User: The target is a transglycosylase SLT domain-containing protein from the Patescibacteria group, possibly just one domain of it. The binder is a 69-residue minibinder.

Target: MVLASISGAQSPAQVKELPKVETSVTESSVVKKASNKEIENIMGTEEYVRQYFSDIPIMIRIAKCESTFRQLDKDGKVHRGIVNSRDVGVMQINEHYHLDQANKKDLNIYTIEGNTAYARDLYNREGTQPWSSSKPCWGKYENKELAINVK

Starting binder: DFDPMEGLAVVARRVVKERGGSREDALEHAKPYIKENVSEEDAEEVYEEFLKELTEEAFEKLVEEVKSQ

This is the structural model for those sequences.
Amino acid sequence: MVLASISGAQSPAQVKELPKVETSVTESSVVKKASNKEIENIMGTEEYVRQYFSDIPIMIRIAKCESTFRQLDKDGKVHRGIVNSRDVGVMQINEHYHLDQANKKDLNIYTIEGNTAYARDLYNREGTQPWSSSKPCWGKYENKELAINVK
Amino acid sequence: DFDPMEGLAVVARRVVKERGGSREDALEHAKPYIKENVSEEDAEEVYEEFLKELTEEAFEKLVEEVKSQ
């Protein structure tokens, strides 16, 4: 549980010493208010994504570029894309194109677990192509993560 | 480290690719991106920088890049 309202929103240009920019508190695991909950969701989502995609590190960069590690917004509703509101959750899975297929695979893209698992399935089939629109943000990391580290 | 200009470039690319949108559409979608990702104190400066960088020529190059995919 931590802070940053606009969470991965800690791009250098944004960082005005933002403590968290939204909101949340202390003595308790249980409940923090809406802005604290957004910060907790983002920190938990980043940790989940880094662990889940430790074998495919470019997907961690893609998650940051696509959603700034946002699965849910501060009101508890799923995060949706600014340009296309049908893009859903941490990996910005477009529900118009993917919801039926995700449902057939029993993957709920409105949860972090289903969103990332569906994204892994997409990656296994198509590589990074489904996220090509955000390549200006993550593309510089593509070679760094893999074949080079082998030797 | 996330640079808001990189995020704004993604916004503009998506406007072109997903909406067939104009330069004006890209500028309009930049506003909610900035509200979400940039402090209020810096928002105007970031928008003005994006406006300077997204010239008509730059936008035409972006459209050409998207179409070549």

Where does it sit?

Advisor: Its first two helices lie against target loops bearing I82, V83 and S132 to S134, and beside helical residues including E66 and K140. All structures and binding outcomes here are computed predictions, not measurements. Each mutant is built on and compared with the best design so far, the reference.

User: Does R14→K weaken binding?

Advisor: No, it is predicted to strengthen it, so K14 is carried forward. In helix 1, lysine keeps arginine's salt bridge to target E66 and its packing on V83 and S133, while binder F2 gains contact with target K64. The slimmer cation may fit more easily.

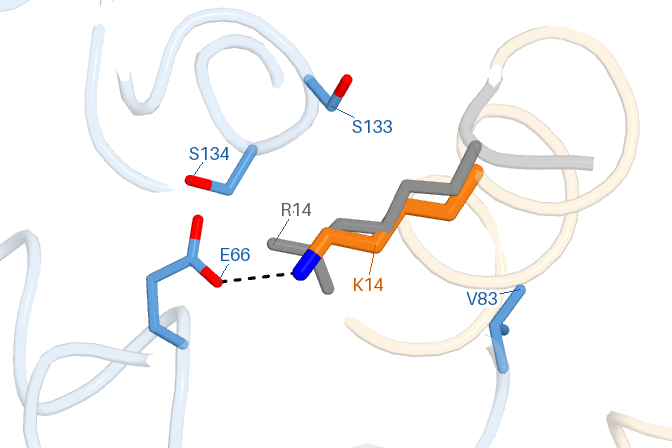
R14→K beside target E66, V83 and S133, with the old side chain gray, the new one orange and target residues blue. Here and below, any dashes link polar atoms that lie close in one sampled model; some don't hold up in repeat predictions, and the text doesn't count them.

User: What is the expected outcome of Y33→I?

Advisor: Probably much weaker binding. In helix 2, tyrosine packs against target I82, but with isoleucine the binder finds no reliable placement. A short, branched side chain may be unable to replace the ring's broad face.

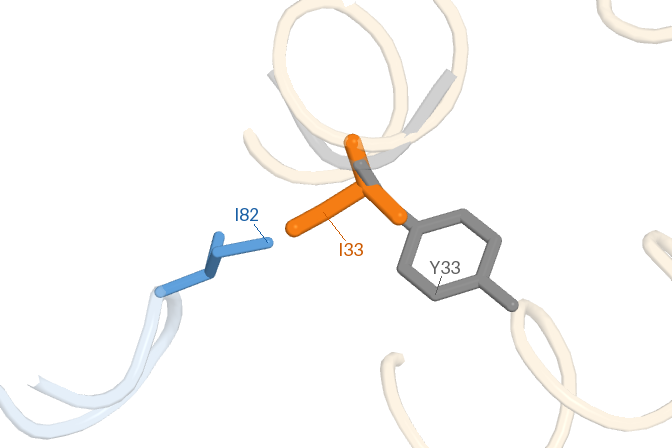
Y33→I near target I82, laid onto the reference pose.

User: Would K14→N make a poorer binder?

Advisor: Yes, a far poorer one in the predictions, with no dependable pose. Asparagine is short and neutral, so it presumably sacrifices both the salt bridge to target E66 and the packing on V83 and S133.

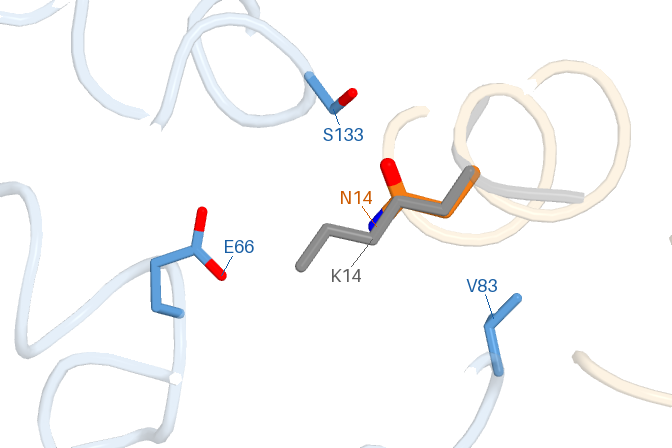
K14→N near target E66, V83 and S133, laid onto the reference pose.

User: How does K14→E compare with the reference in affinity?

Advisor: Its predicted affinity falls far short, and its placement is again uncertain. Glutamate would put a negative charge beside target E66, likely turning attraction into repulsion.

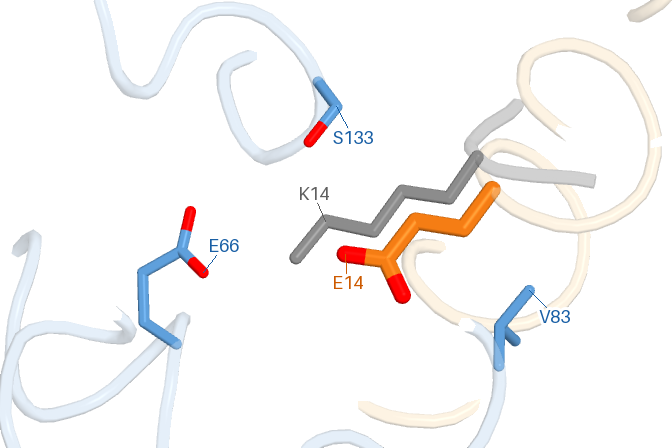
K14→E with target E66, V83 and S133.

User: Which binds more strongly, Y33→K or the reference?

Advisor: The reference, by a wide predicted margin. The mutant has no convincing docked position. Flexible, charged lysine seems a poor substitute for a ring against the target's hydrophobic I82.

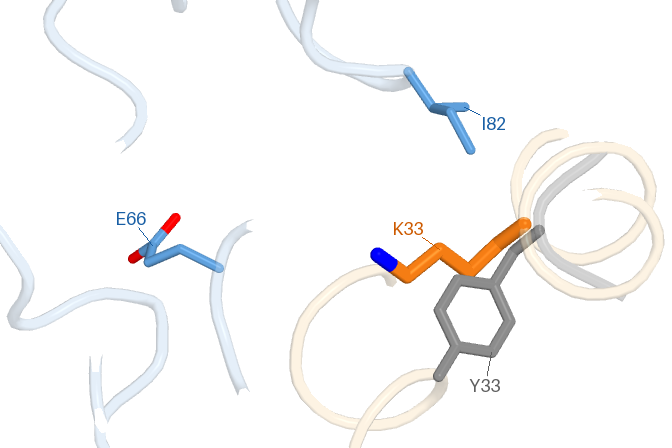
Y33→K with target E66 and I82.

User: Does F2→L weaken binding?

Advisor: No, modelled binding improves, and L2 joins the reference. In the binder's N-terminal loop, phenylalanine rests on target K64, whereas leucine rests on C137. The smaller hydrophobic group may settle more comfortably there.

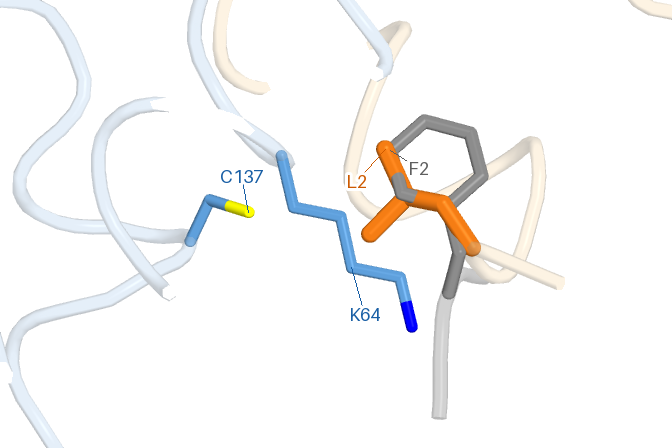
F2→L with target K64 and C137.

User: What should I expect from the reversion K14→R?

Advisor: Probably a large loss of binding. Arginine still pairs with target E66 and packs on V83 and S133, so those contacts don't explain it. The binder shifts, perhaps to accommodate the bulkier tip.

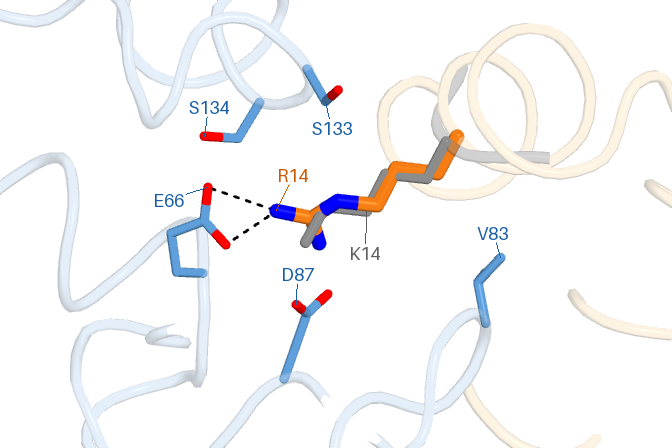
K14→R among target E66, V83, D87, S133 and S134.

User: Suppose R13→S were present. Would the binder be poorer?

Advisor: No, it is predicted to be better, and S13 stays. In helix 1, arginine lies against target S133 and P136. Serine instead hydrogen-bonds to the S133 backbone, and binder V10 gains contact with target C137. A small polar residue may let the helix nestle closer.

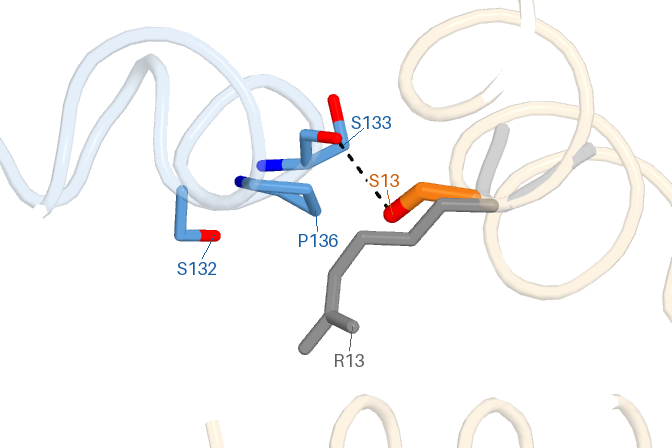
R13→S with target S132, S133 and P136.

User: How does R19→K compare?

Advisor: It closely matches the reference in predicted affinity, so R19 remains. Both residues pack on target V83 from helix 1. Lysine adds a hydrogen bond to the V83 backbone, without evident benefit.

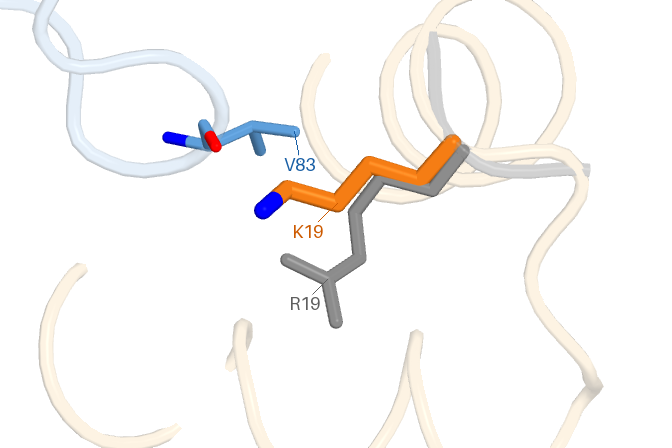
R19→K beside target V83.

User: Rank Y33→W against the reference.

Advisor: The mutant is predicted to bind more strongly and becomes the reference. Tryptophan keeps the packing on target I82, and its larger ring may cover that side chain better. The binder also repositions, its E6 gaining a salt bridge to target R61 and its L2 leaving C137, so the benefit may be partly indirect.

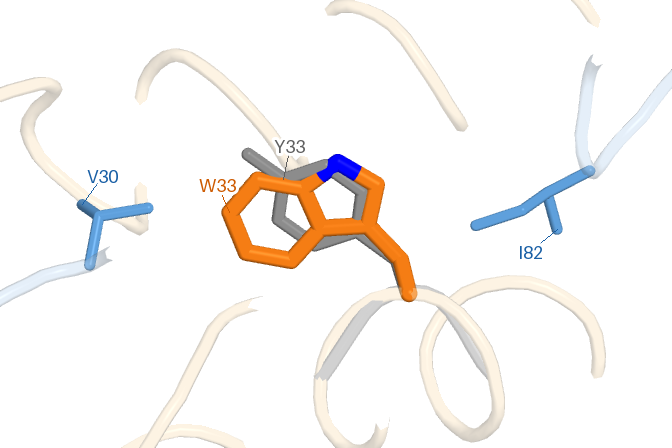
Y33→W with target V30 and I82, the old binder laid onto the new pose.

User: With S13 and W33 in place, does K14→R weaken binding?

Advisor: Yes, sharply, according to the prediction. Arginine keeps the target E66 and V83 contacts and hydrogen-bonds to S133, but the binder moves and its H29 loses target I82. Positive charge alone appears insufficient here.

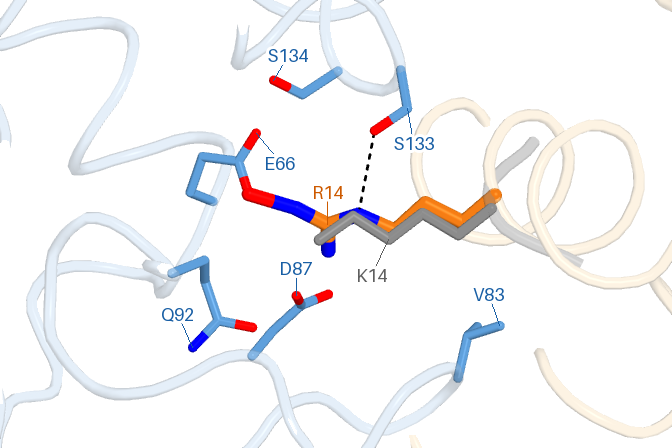
K14→R among target E66, V83, D87, Q92, S133 and S134.

User: What is the expected outcome of R19→T?

Advisor: Probably unchanged binding, so R19 stays. The pose shifts, but arginine and threonine both only graze target V83, suggesting that this position contributes little.

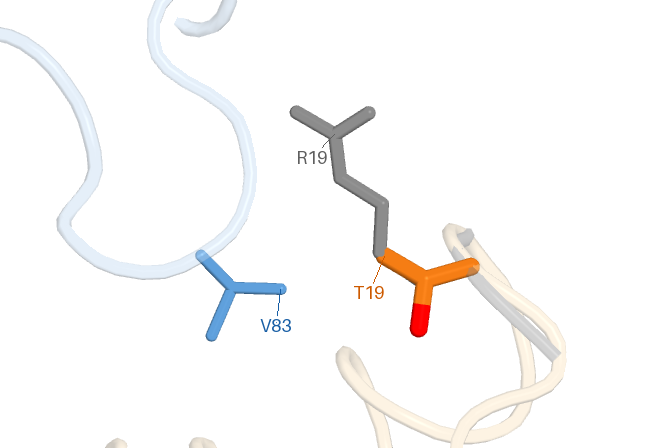
R19→T near target V83, the old binder laid onto the new pose.

User: Would K35→E make the binder poorer?

Advisor: No, it is modelled as about as good as before, and K35 is retained. Neither side chain makes lasting contact with the target from this helix 2 position, which may explain why reversing the charge matters little despite a shift in pose.

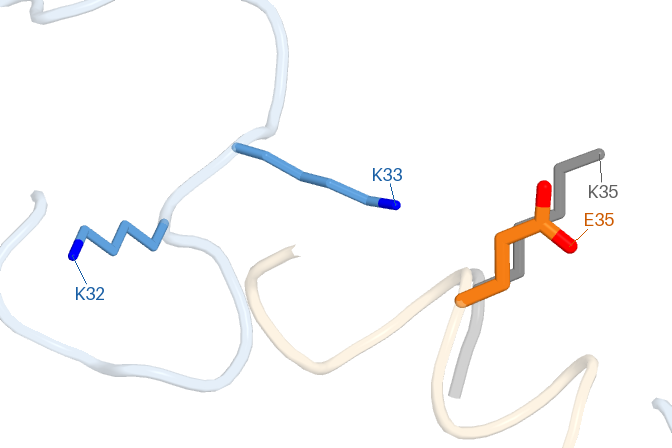
K35→E with target K32 and K33.

User: How does E6→P compare in affinity?

Advisor: It falls far below the reference in the predictions. Proline keeps the contact with target C137 but loses glutamate's salt bridges to R61 and K140. The binder shifts, its L2 leaving target K64 and its H29 leaving I82. Lost charge pairing is a likely cause, though proline may also disturb helix 1.

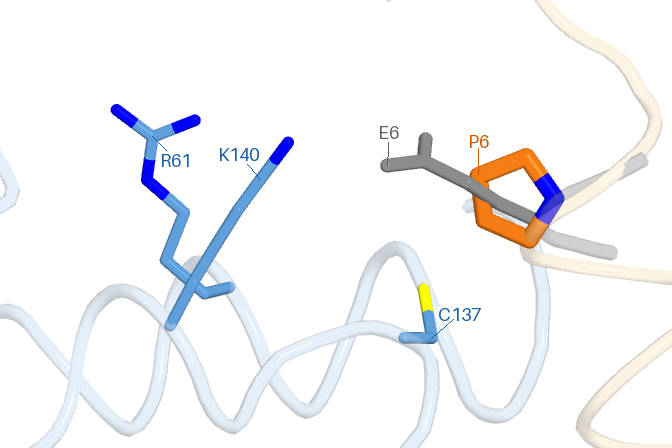
E6→P with target R61, C137 and K140.

User: Which is stronger, V10→I or the reference?

Advisor: The reference is expected to bind far more strongly. In helix 1, valine packs on target S134 and C137, and isoleucine also reaches C65. Binder E36 gains contact with target I82, but binder E6 loses R61 and H29 loses I82. Extra bulk in a snug spot may unsettle contacts elsewhere.

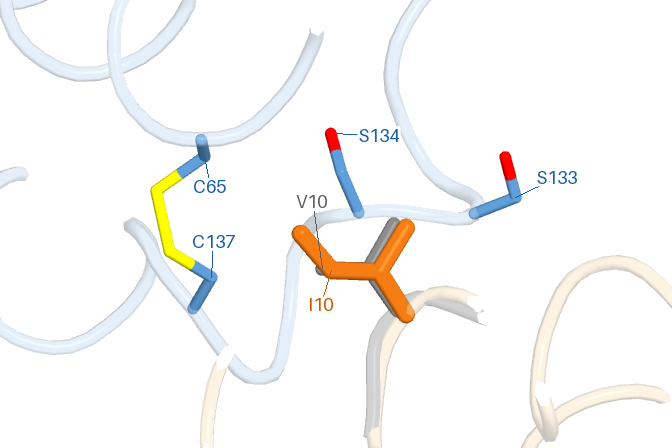
V10→I with target C65, S133, S134 and C137.

User: Does K17→A weaken binding?

Advisor: Yes, predicted binding drops steeply, and no trustworthy pose emerges. Lysine reaches from helix 1 to hydrogen-bond with target S132. Alanine has neither the length nor the donor group, which suggests that this bond helps anchor the binder.

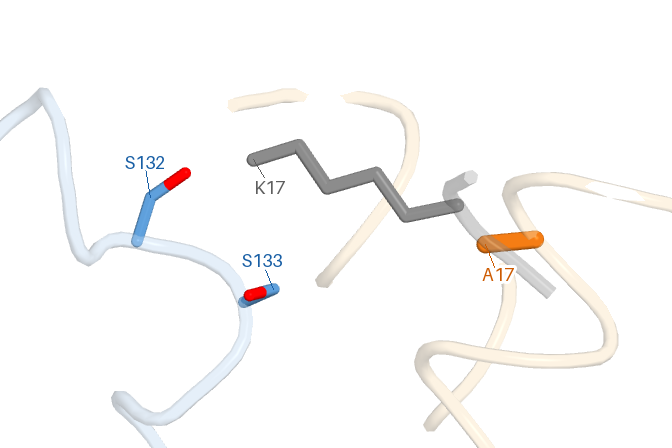
K17→A near target S132 and S133, laid onto the reference pose.

User: What is expected from V10→L?

Advisor: Probably diminished binding, though less severely than with isoleucine. Leucine likewise adds target C65 to the S134 and C137 contacts. The binder shifts, its S13 gaining target P136 while its H29 loses I82. Again, the space seems better suited to valine.

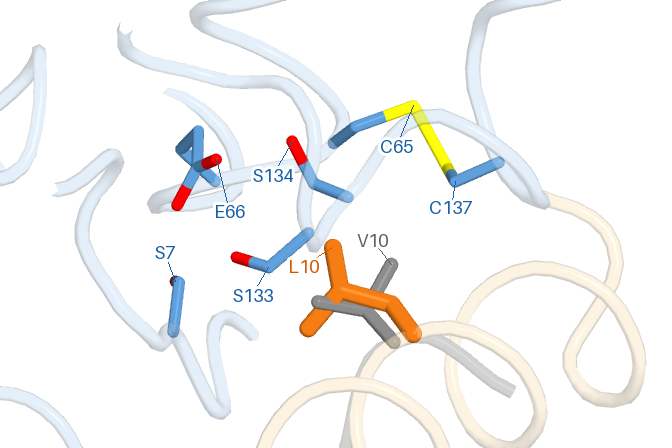
V10→L with target residues including C65, S134 and C137.

User: Which design is best overall?

Advisor: The one carrying F2→L/R13→S/R14→K/Y33→W. It is predicted to bind far better than the starting design, with a confidently modelled interface.

Its sequence: DLDPMEGLAVVASKVVKERGGSREDALEHAKPWIKENVSEEDAEEVYEEFLKELTEEAFEKLVEEVKSQ

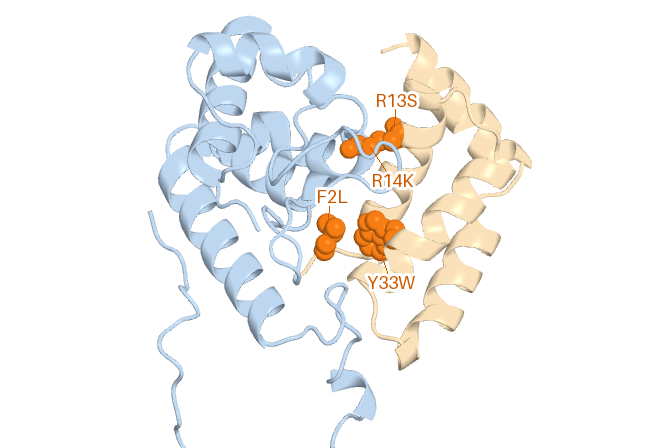
The final complex, with the target pale blue, the binder pale orange and side chains that differ from the start as orange spheres.

User: So what does this target want from a binder?

Advisor: Along binder helix 1, the predictions favor glutamate at 6 between target R61 and K140, compact valine at 10 against S134 and C137, and small, polar serine at 13 beside the S133 backbone. They favor lysine at 14 to pair with target E66, and lysine at 17 to reach S132.

In helix 2, they favor a large aromatic at 33 against target I82, with tryptophan ahead of tyrosine. In the N-terminal loop, leucine is preferred to phenylalanine at 2, where it lies on target K64 in the best design. Binder V15, H29 and P32 add packing around target I82 and V83, while binder E18, E36 and N37 hydrogen-bond to nearby target loops, though none of these is tested by substitution. Binder positions 19 and 35 tolerate the changes tried.

The predictions argue against proline at 6, isoleucine or leucine at 10, arginine, asparagine or glutamate at 14, alanine at 17, and isoleucine or lysine at 33.